User: The target is tRNA pseudouridine synthase A from Cytophagales, an enzyme that converts uridine to pseudouridine in tRNA. Where does this 65-residue minibinder sit on it?

Target: MRYFLDIAYNGARYHGWQLQNNAHTLQAEVEDGLSKLFRQPMRITGSGRTDTGVHARQQLVHFDVDLELEQELEAWLYKINAVLPPDIWAKSLRPVKPEVHARYSALSRRYEYYICRHKDPFRQKQVYYFHRPLDVGKMNEAAALMLQWEDFECFSKIHTNVKHFRCQVWEARWVDTGDDLVFYVAANRFLRNMVRAIVGTLLQVGQGRMTVQEFQEVLESRDRSKAGRSAPADGLFLVEVKYPDDIYL

Starting binder: MMTKEDRKEVIKEAKKEPNITLTGLFKIMRAFAKAVGKKYDDFFEGDDDEDDAFMDELKEIVKKQ

Backbone model:
Amino acid sequence: MRYFLDIAYNGARYHGWQLQNNAHTLQAEVEDGLSKLFRQPMRITGSGRTDTGVHARQQLVHFDVDLELEQELEAWLYKINAVLPPDIWAKSLRPVKPEVHARYSALSRRYEYYICRHKDPFRQKQVYYFHRPLDVGKMNEAAALMLQWEDFECFSKIHTNVKHFRCQVWEARWVDTGDDLVFYVAANRFLRNMVRAIVGTLLQVGQGRMTVQEFQEVLESRDRSKAGRSAPADGLFLVEVKYPDDIYL
Amino acid sequence: MMTKEDRKEVIKEAKKEPNITLTGLFKIMRAFAKAVGKKYDDFFEGDDDEDDAFMDELKEIVKKQ
Repeated sequence: MRYFLDIAYNGARYHGWQLQNNAHTLQAEVEDGLSKLFRQPMRITGSGRTDTGVHARQQLVHFDVDLELEQELEAWLYKINAVLPPDIWAKSLRPVKPEVHARYSALSRRYEYYICRHKDPFRQKQVYYFHRPLDVGKMNEAAALMLQWEDFECFSKIHTNVKHFRCQVWEARWVDTGDDLVFYVAANRFLRNMVRAIVGTLLQVGQGRMTVQEFQEVLESRDRSKAGRSAPADGLFLVEVKYPDDIYL
Repeated sequence: MMTKEDRKEVIKEAKKEPNITLTGLFKIMRAFAKAVGKKYDDFFEGDDDEDDAFMDELKEIVKKQ
């Protein structure tokens, strides 16, 4: 039977989500915990690949096990949490239809990027400390251009084999809360490193190093070298992954 | 493993269905895998970029509904 596991994690001590040779990844840690619990090799598939040091409030994982967990879901969820380290929290366990895929059944993702305008010793690796002045109005003018754009090659990793760069972005905005400046972005999909490249480029706009017109030219260029340096992983959270209502058993 | 020809045939079958949903799309993929003697998960064991492109093309059929 196929199950969805909804997890949250602090990514700070991991080399991203995706399995890698000789690297401690989120996927490896969860697979190892599940393999111990179920006493067999367990493979998982996540809803998305988060970069090294990126966090998630919600990452959906599917796995298959020849056990009927659904009668004791809360007991199994407790056991799953017992085999996971403190920086990974399994929030829910639900049976799904056998054709459901954590990555490809997903309709959309939402990210938040947290900039802290002062040092915060209690949120190290969970915010990007950036105290230099920022023109948030200009950053929002530039961000709004992405809502009318579709081809995001300018924010794609260089030397990729991606067949196309089309993304539908319907939320892209900065909110200044006083202590934090937060970027909200939602799309049907994101390219690898895309959100960090967006934030890094919008920081150039906020600093006055790039105009809103020049940001539009970056989008039109379809050239990653015209965009800004990627922002640190510290402030980036995957916060929501949406699925069709009819995936659950 | 699903071939490029297998993927093209799945796309063709999906286009025949009026008002196909995302769930319906994945059901077509499962039925196709069975018909050609392969596993459903064979659609997802290829190169990530190629798998993403294939799935994006299929999802465009659903969006046109």

Model: It covers a site made mostly of loops. The target stretch from Pro98 to Ser105 meets binder helices 2, 3 and 4, while acidic residues on helix 4 face the target's Arg49, Arg103, Arg189 and Arg192. All structures and outcomes here are computed, not measured. Each round changes the best binder so far, called the reference, and is judged against it.

User: Determine whether binding rises after changing Lys64 to Asn.

Model: No, predicted binding stays flat. Position 64 lies near the end of helix 4, where neither side chain keeps a lasting contact with the target. The starting design remains the reference.

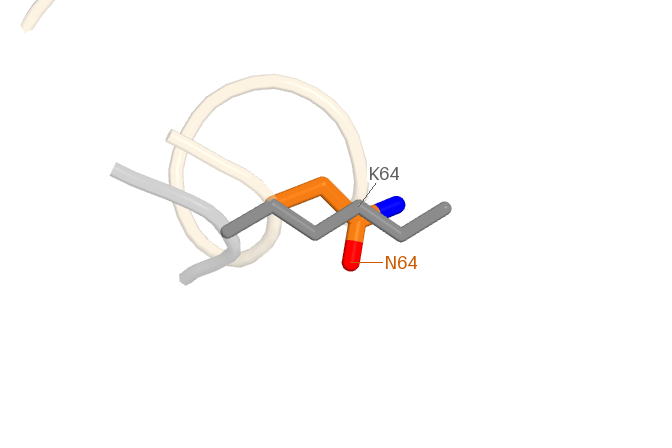
Lys64 to Asn, with the old side chain gray and the new one orange; target residues, blue in close-ups, are too distant to appear here. The close-ups each come from a single predicted structure, whose polar contacts are dashed; the text goes by what most predictions agree on, which may be fewer bonds.

User: Tell me plainly whether Phe26 to Lys helps or harms binding.

Model: It harms predicted binding severely. On helix 2, Phe26 rests against the target's Glu99, Tyr104 and Ser105, whereas the lysine variant cannot be placed reliably on the target. Burying a charge where a nonpolar ring sits is probably costly, even with a glutamate nearby. The change is dropped.

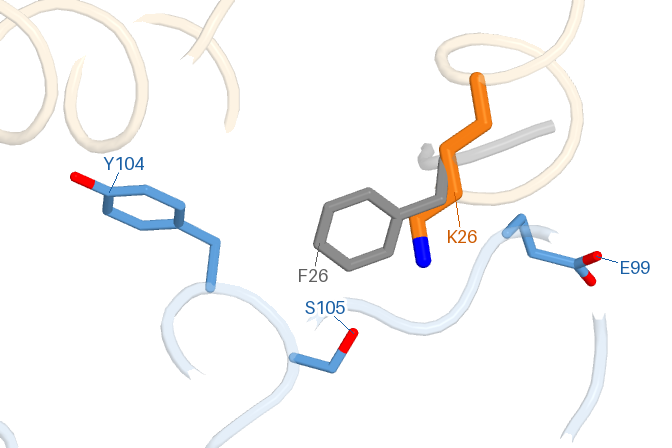
Phe26 to Lys, with target Glu99, Tyr104 and Ser105.

User: Would Phe26 to Met be considered an affinity-maturing change?

Model: Yes, predicted affinity improves greatly, and this becomes the reference. Methionine touches the same target residues as phenylalanine. Elsewhere, binder Thr23 gains contact with target Glu99, and binder Lys59 stops leaning on target Tyr104. A flexible nonpolar chain may fit here better than a rigid ring, though the contacts alone do not explain so large a gain.

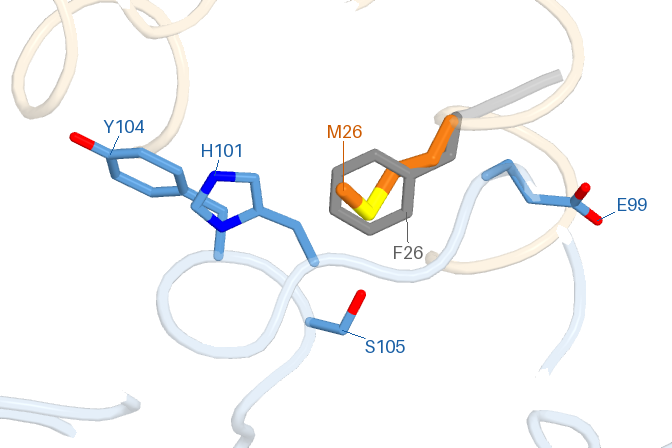
Phe26 to Met, with target Glu99, His101, Tyr104 and Ser105.

User: Would you expect Phe43 to Leu to loosen the binder's hold?

Model: No, the modelled hold is essentially unchanged. Neither residue at this helix 3 position steadily touches the target. Other contacts shuffle, including a new hydrogen bond from binder Asp41 to target His62, without net benefit. The reference keeps Phe43.

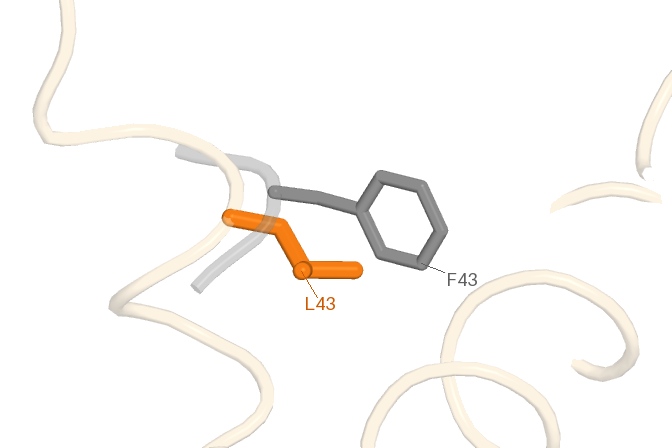
Phe43 to Leu, with no target residue near enough to draw.

User: How does binding shift, if at all, with Leu22 to Gly and Asp52 to Asn together?

Model: It shifts far downward in the prediction, so neither is kept. In the reference, Leu22 on helix 2 touches target Ser105, while Asp52 on helix 4 forms a salt bridge with target Arg103 and a hydrogen bond with target Tyr104. The variant has no dependable bound arrangement. Glycine removes packing and can destabilize a helix, and asparagine removes a charge, but their effects cannot be separated here.

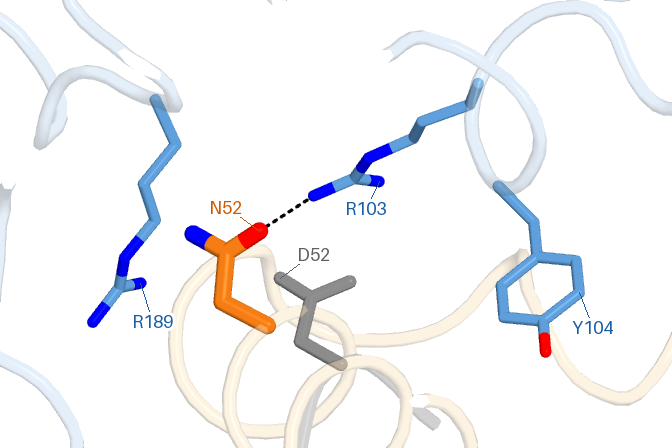
Asp52 to Asn, with target Arg103, Tyr104 and Arg189.

User: Determine whether binding rises after Lys27 to Leu.

Model: No, predicted binding falls sharply. Leucine still touches target Glu99 from helix 2, but binder Thr23 loses that residue, and binder Met26 loses target Tyr104 and Ser105. Lysine's positive charge plausibly suits the glutamate and helps seat the helix, even without a salt bridge. Lys27 stays.

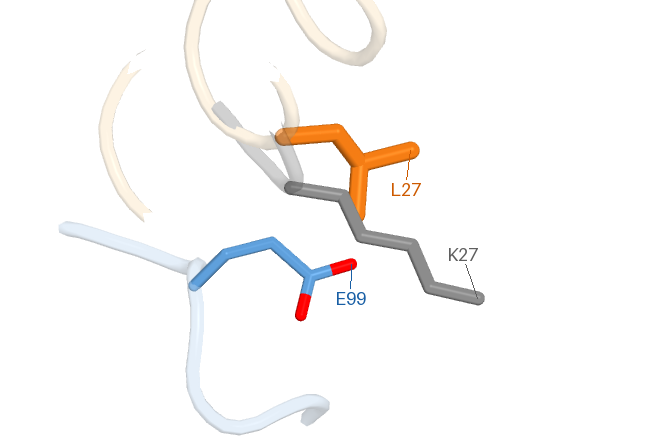
Lys27 to Leu, beside target Glu99.

User: Does Leu22 to Gln help or harm?

Model: It harms predicted binding greatly and is set aside. Glutamine trades leucine's contact with target Ser105 for contacts with target Leu107 and Pro244 and a hydrogen bond to the Tyr104 backbone. Meanwhile, binder Asp52 and Lys59 lose their hydrogen bonds to that tyrosine. The new contacts appear to come at the expense of more useful ones.

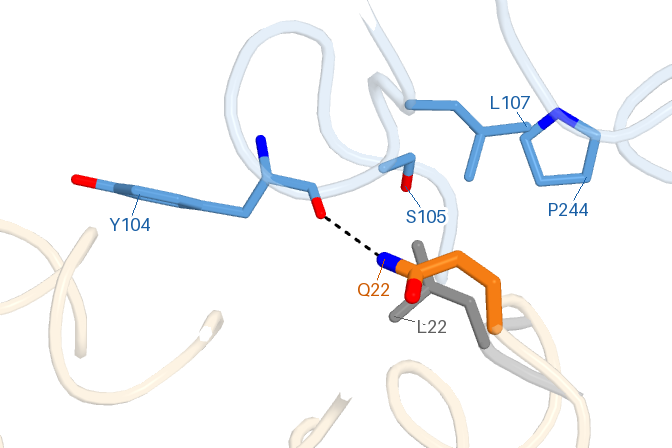
Leu22 to Gln, with target Tyr104, Ser105, Leu107 and Pro244.

User: Would Phe44 to Leu count as affinity maturation?

Model: No, it erodes predicted affinity, so Phe44 stays. Both side chains reach from helix 3 to the target's His101 and Tyr104. With leucine, however, binder Asp52 loses target Tyr104 and binder Met26 loses target Ser105, and a new salt bridge from binder Asp48 to target Arg103 does not compensate. The broad phenyl ring may support the target's rings better.

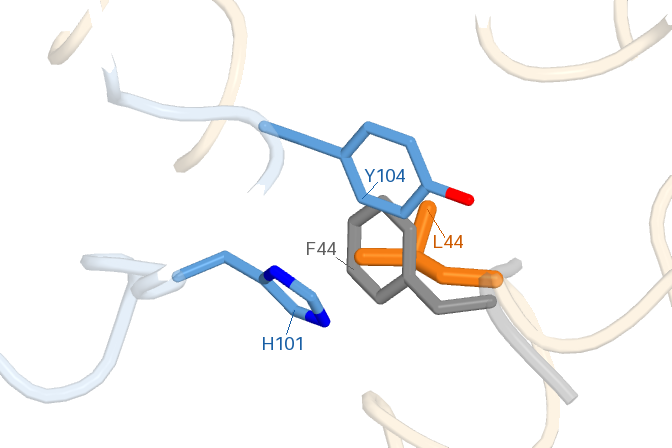
Phe44 to Leu, with target His101 and Tyr104.

User: Would you expect Arg30 to Ala to loosen the hold?

Model: Yes, the predicted hold loosens a great deal. Arg30 extends from helix 2 to lie against target Pro98 and Glu99, whereas alanine only grazes Glu99. Binder Thr23 loses that glutamate too. Both reach and positive charge probably matter, and the reference keeps arginine.

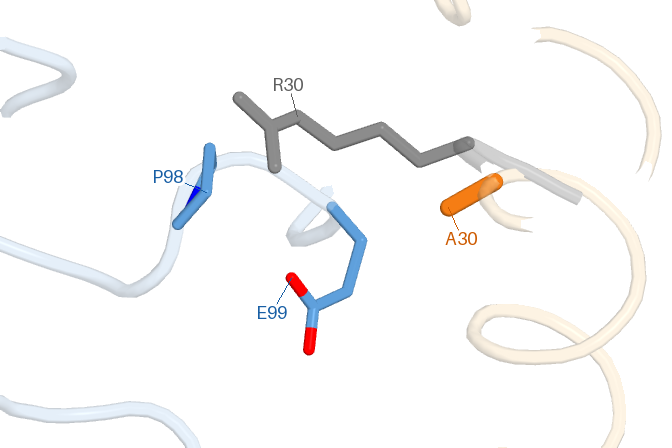
Arg30 to Ala, with target Pro98 and Glu99.

User: Could you tell me how binding shifts, if at all, with Leu22 to Asp?

Model: Predicted binding shifts downward, and Leu22 stays. Aspartate touches target Leu107 instead of Ser105. Binder Met26 also loses that serine, and binder Asp52 loses its hydrogen bond to target Tyr104. Together with the glutamine result, and consistent with the glycine pair, this suggests that leucine's nonpolar bulk helps keep the interface aligned.

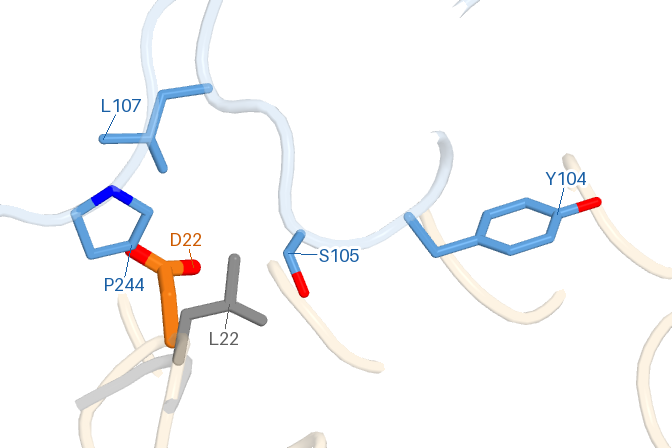
Leu22 to Asp, with target Tyr104, Ser105, Leu107 and Pro244.

User: Determine whether binding rises after Lys63 to Glu.

Model: No, computed binding stays level. On helix 4, Lys63 hydrogen-bonds to target Gln168, while glutamate finds no lasting partner. Binder Glu60 gains a salt bridge to target Arg166, so loss and gain may cancel. The reference is unchanged.

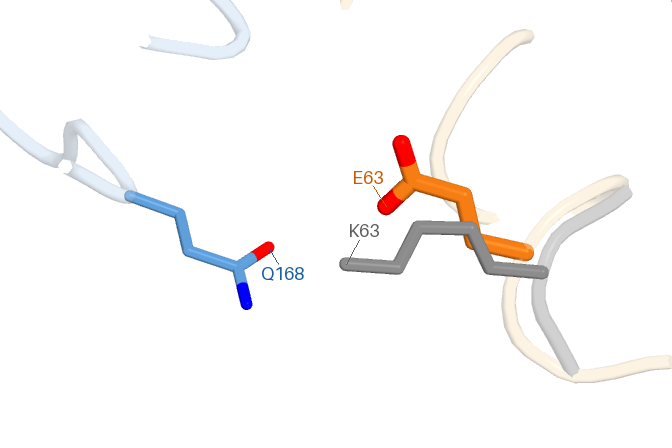
Lys63 to Glu, with target Gln168.

User: Tell me plainly whether Asp48 to Glu helps or harms.

Model: It helps predicted binding, and Glu48 joins Met26 in the reference. Aspartate at this helix 4 position pairs with target Arg49. Glutamate keeps that salt bridge and adds one with target Arg103, also lying against it. The extra methylene probably lets the same charge reach further into the arginine cluster.

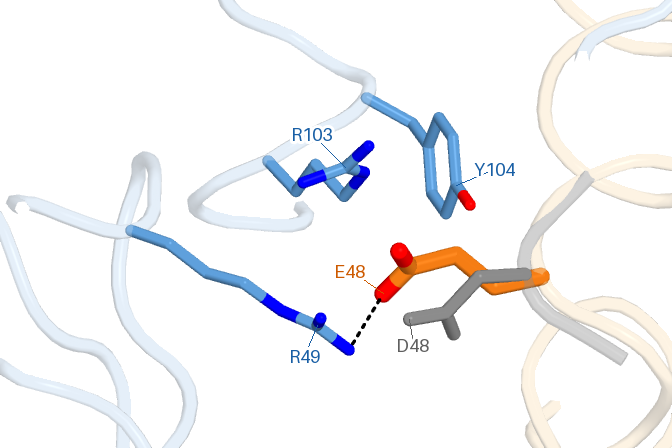
Asp48 to Glu, with target Arg49, Arg103 and Tyr104.

User: Would Asp51 to Val together with Lys63 to Glu be affinity-maturing?

Model: Yes, predicted affinity improves, and both enter the reference. On helix 4, Asp51 only brushes target Tyr104, while valine settles against it, offering the ring a nonpolar surface. Glu63 gives up lysine's faint contact with target Gln168, and binder Glu60 again pairs with target Arg166. Since Lys63 to Glu alone is neutral on the earlier reference, valine is the likelier contributor, though it is not tested alone.

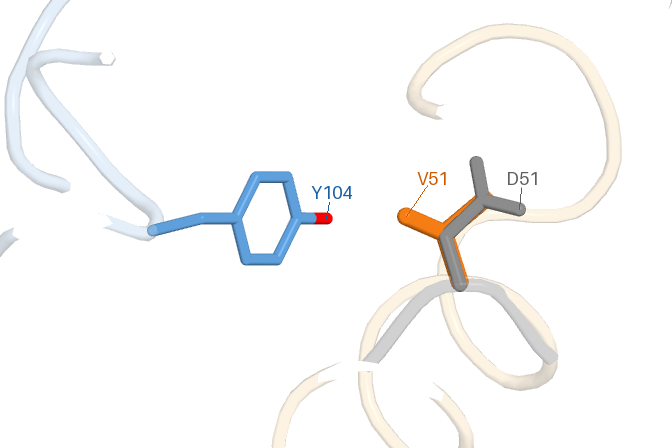
Asp51 to Val, beside target Tyr104.

User: Would you expect Thr23 to Ile plus Asp52 to Tyr to loosen the hold?

Model: No, the modelled hold is about the same, and neither is adopted. On helix 2, Ile23 loses threonine's hydrogen bond to target Asp246 but adds contact with target Pro244 and Ile247. Binder Tyr52 replaces aspartate's salt bridge and hydrogen bond with packing against target Arg103, Tyr104 and Arg189. Broader packing may offset the lost polar bonds and some contacts lost nearby, but the individual effects are unknown.

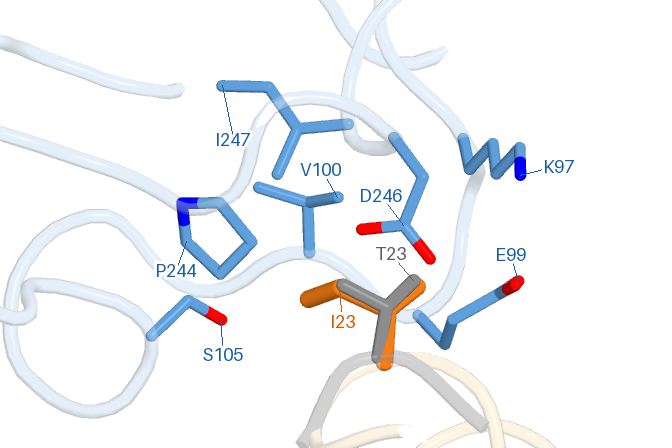
Thr23 to Ile, with target residues including Glu99, Pro244, Asp246 and Ile247.

User: How does binding shift, if at all, with Ile28 to Leu?

Model: It does not shift appreciably in the prediction. Although position 28 is on helix 2, neither of these similar side chains engages the target steadily. Ile28 stays.

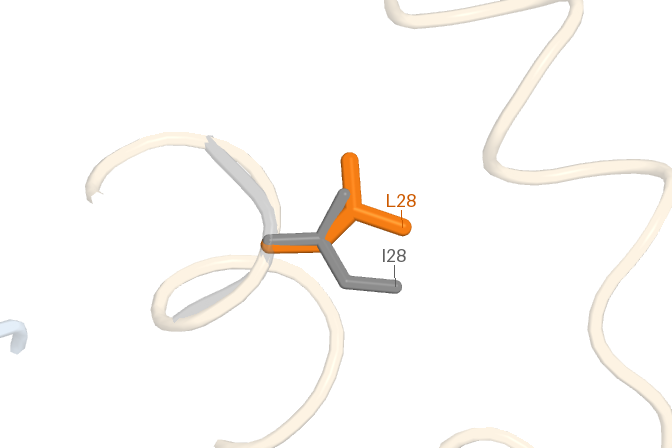
Ile28 to Leu, with no target residue close enough to show.

User: Determine whether binding rises after Tyr40 to Glu.

Model: No, predicted binding falls steeply, and the change is discarded. Tyr40 on helix 3 lies against target Glu99 and hydrogen-bonds to its backbone. Glutamate does neither and scarcely reaches target Pro98. Binder Arg30 also loses target Glu99, and binder Met26 loses target Ser105. A shorter, negative side chain probably makes a poor neighbor for the target's acid.

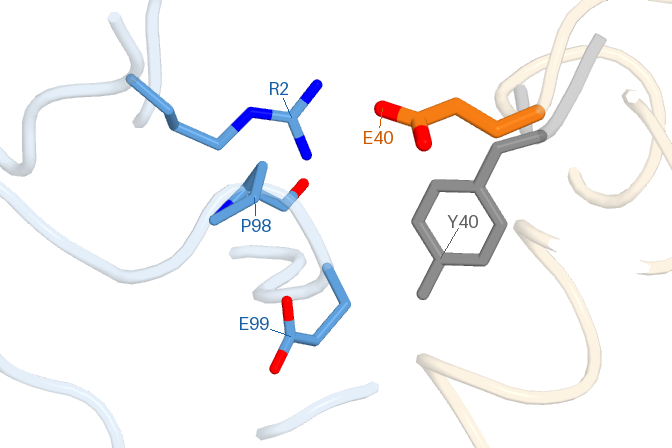
Tyr40 to Glu, with target Arg2, Pro98 and Glu99.

User: Does Ala31 to Asp combined with Tyr40 to Phe help or harm?

Model: It harms predicted binding, so the reference stands. Phe40 still touches target Glu99 but lacks the hydroxyl for the backbone hydrogen bond. Binder Thr23 loses that glutamate, and binder Met26 loses target Tyr104 and Ser105. The missing bond is a plausible cause. However, although neither residue at binder position 31 holds a target contact, aspartate could unsettle helix 2, so neither change takes sole blame.

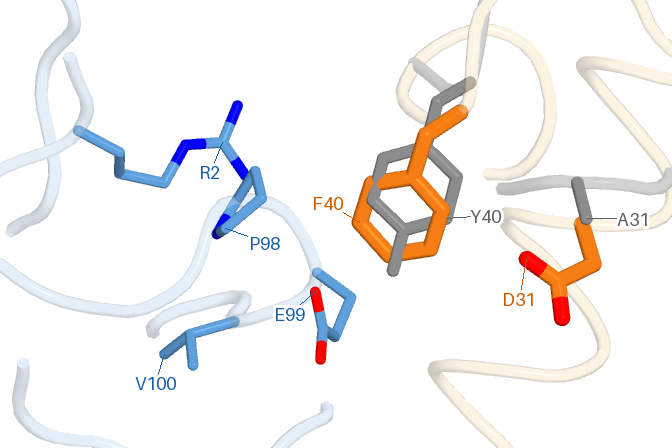
Tyr40 to Phe and Ala31 to Asp, with target Arg2, Pro98, Glu99 and Val100.

User: Which design comes out best overall?

Model: The one carrying Phe26 to Met, Asp48 to Glu, Asp51 to Val and Lys63 to Glu. Its predicted binding is far better than the starting design's, and its interface is modelled with confidence.

Final binder: MMTKEDRKEVIKEAKKEPNITLTGLMKIMRAFAKAVGKKYDDFFEGDEDEVDAFMDELKEIVEKQ

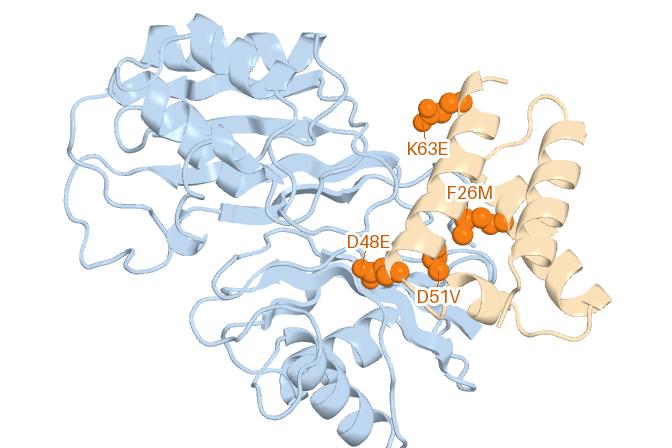
The whole final complex, with the target pale blue, the binder pale orange and side chains that differ from the start as orange spheres.

User: What does this target want from a binder?

Model: The predictions favor nonpolar packing around the target's His101, Tyr104 and Ser105. On the binder, that means leucine at 22, flexible methionine at 26, an aromatic ring at 44 and probably valine at 51. Around target Glu99, they favor the binder's long, positive Lys27 and Arg30, plus Tyr40 with its backbone hydrogen bond.

Facing the target's arginines, they favor acids with enough reach, most clearly binder Glu48. The binder's Asp41, Asp56 and Glu60 also form modelled salt bridges but are untested, and its Asp52 can give way to tyrosine, at least alongside Ile23. Single changes at binder positions 28, 43, 63 and 64 make little difference.

The predictions argue against polar replacements at binder position 22, lysine at 26, an acid at 40, a smaller aliphatic chain at 44, and removing the positive side chains at 27 or 30.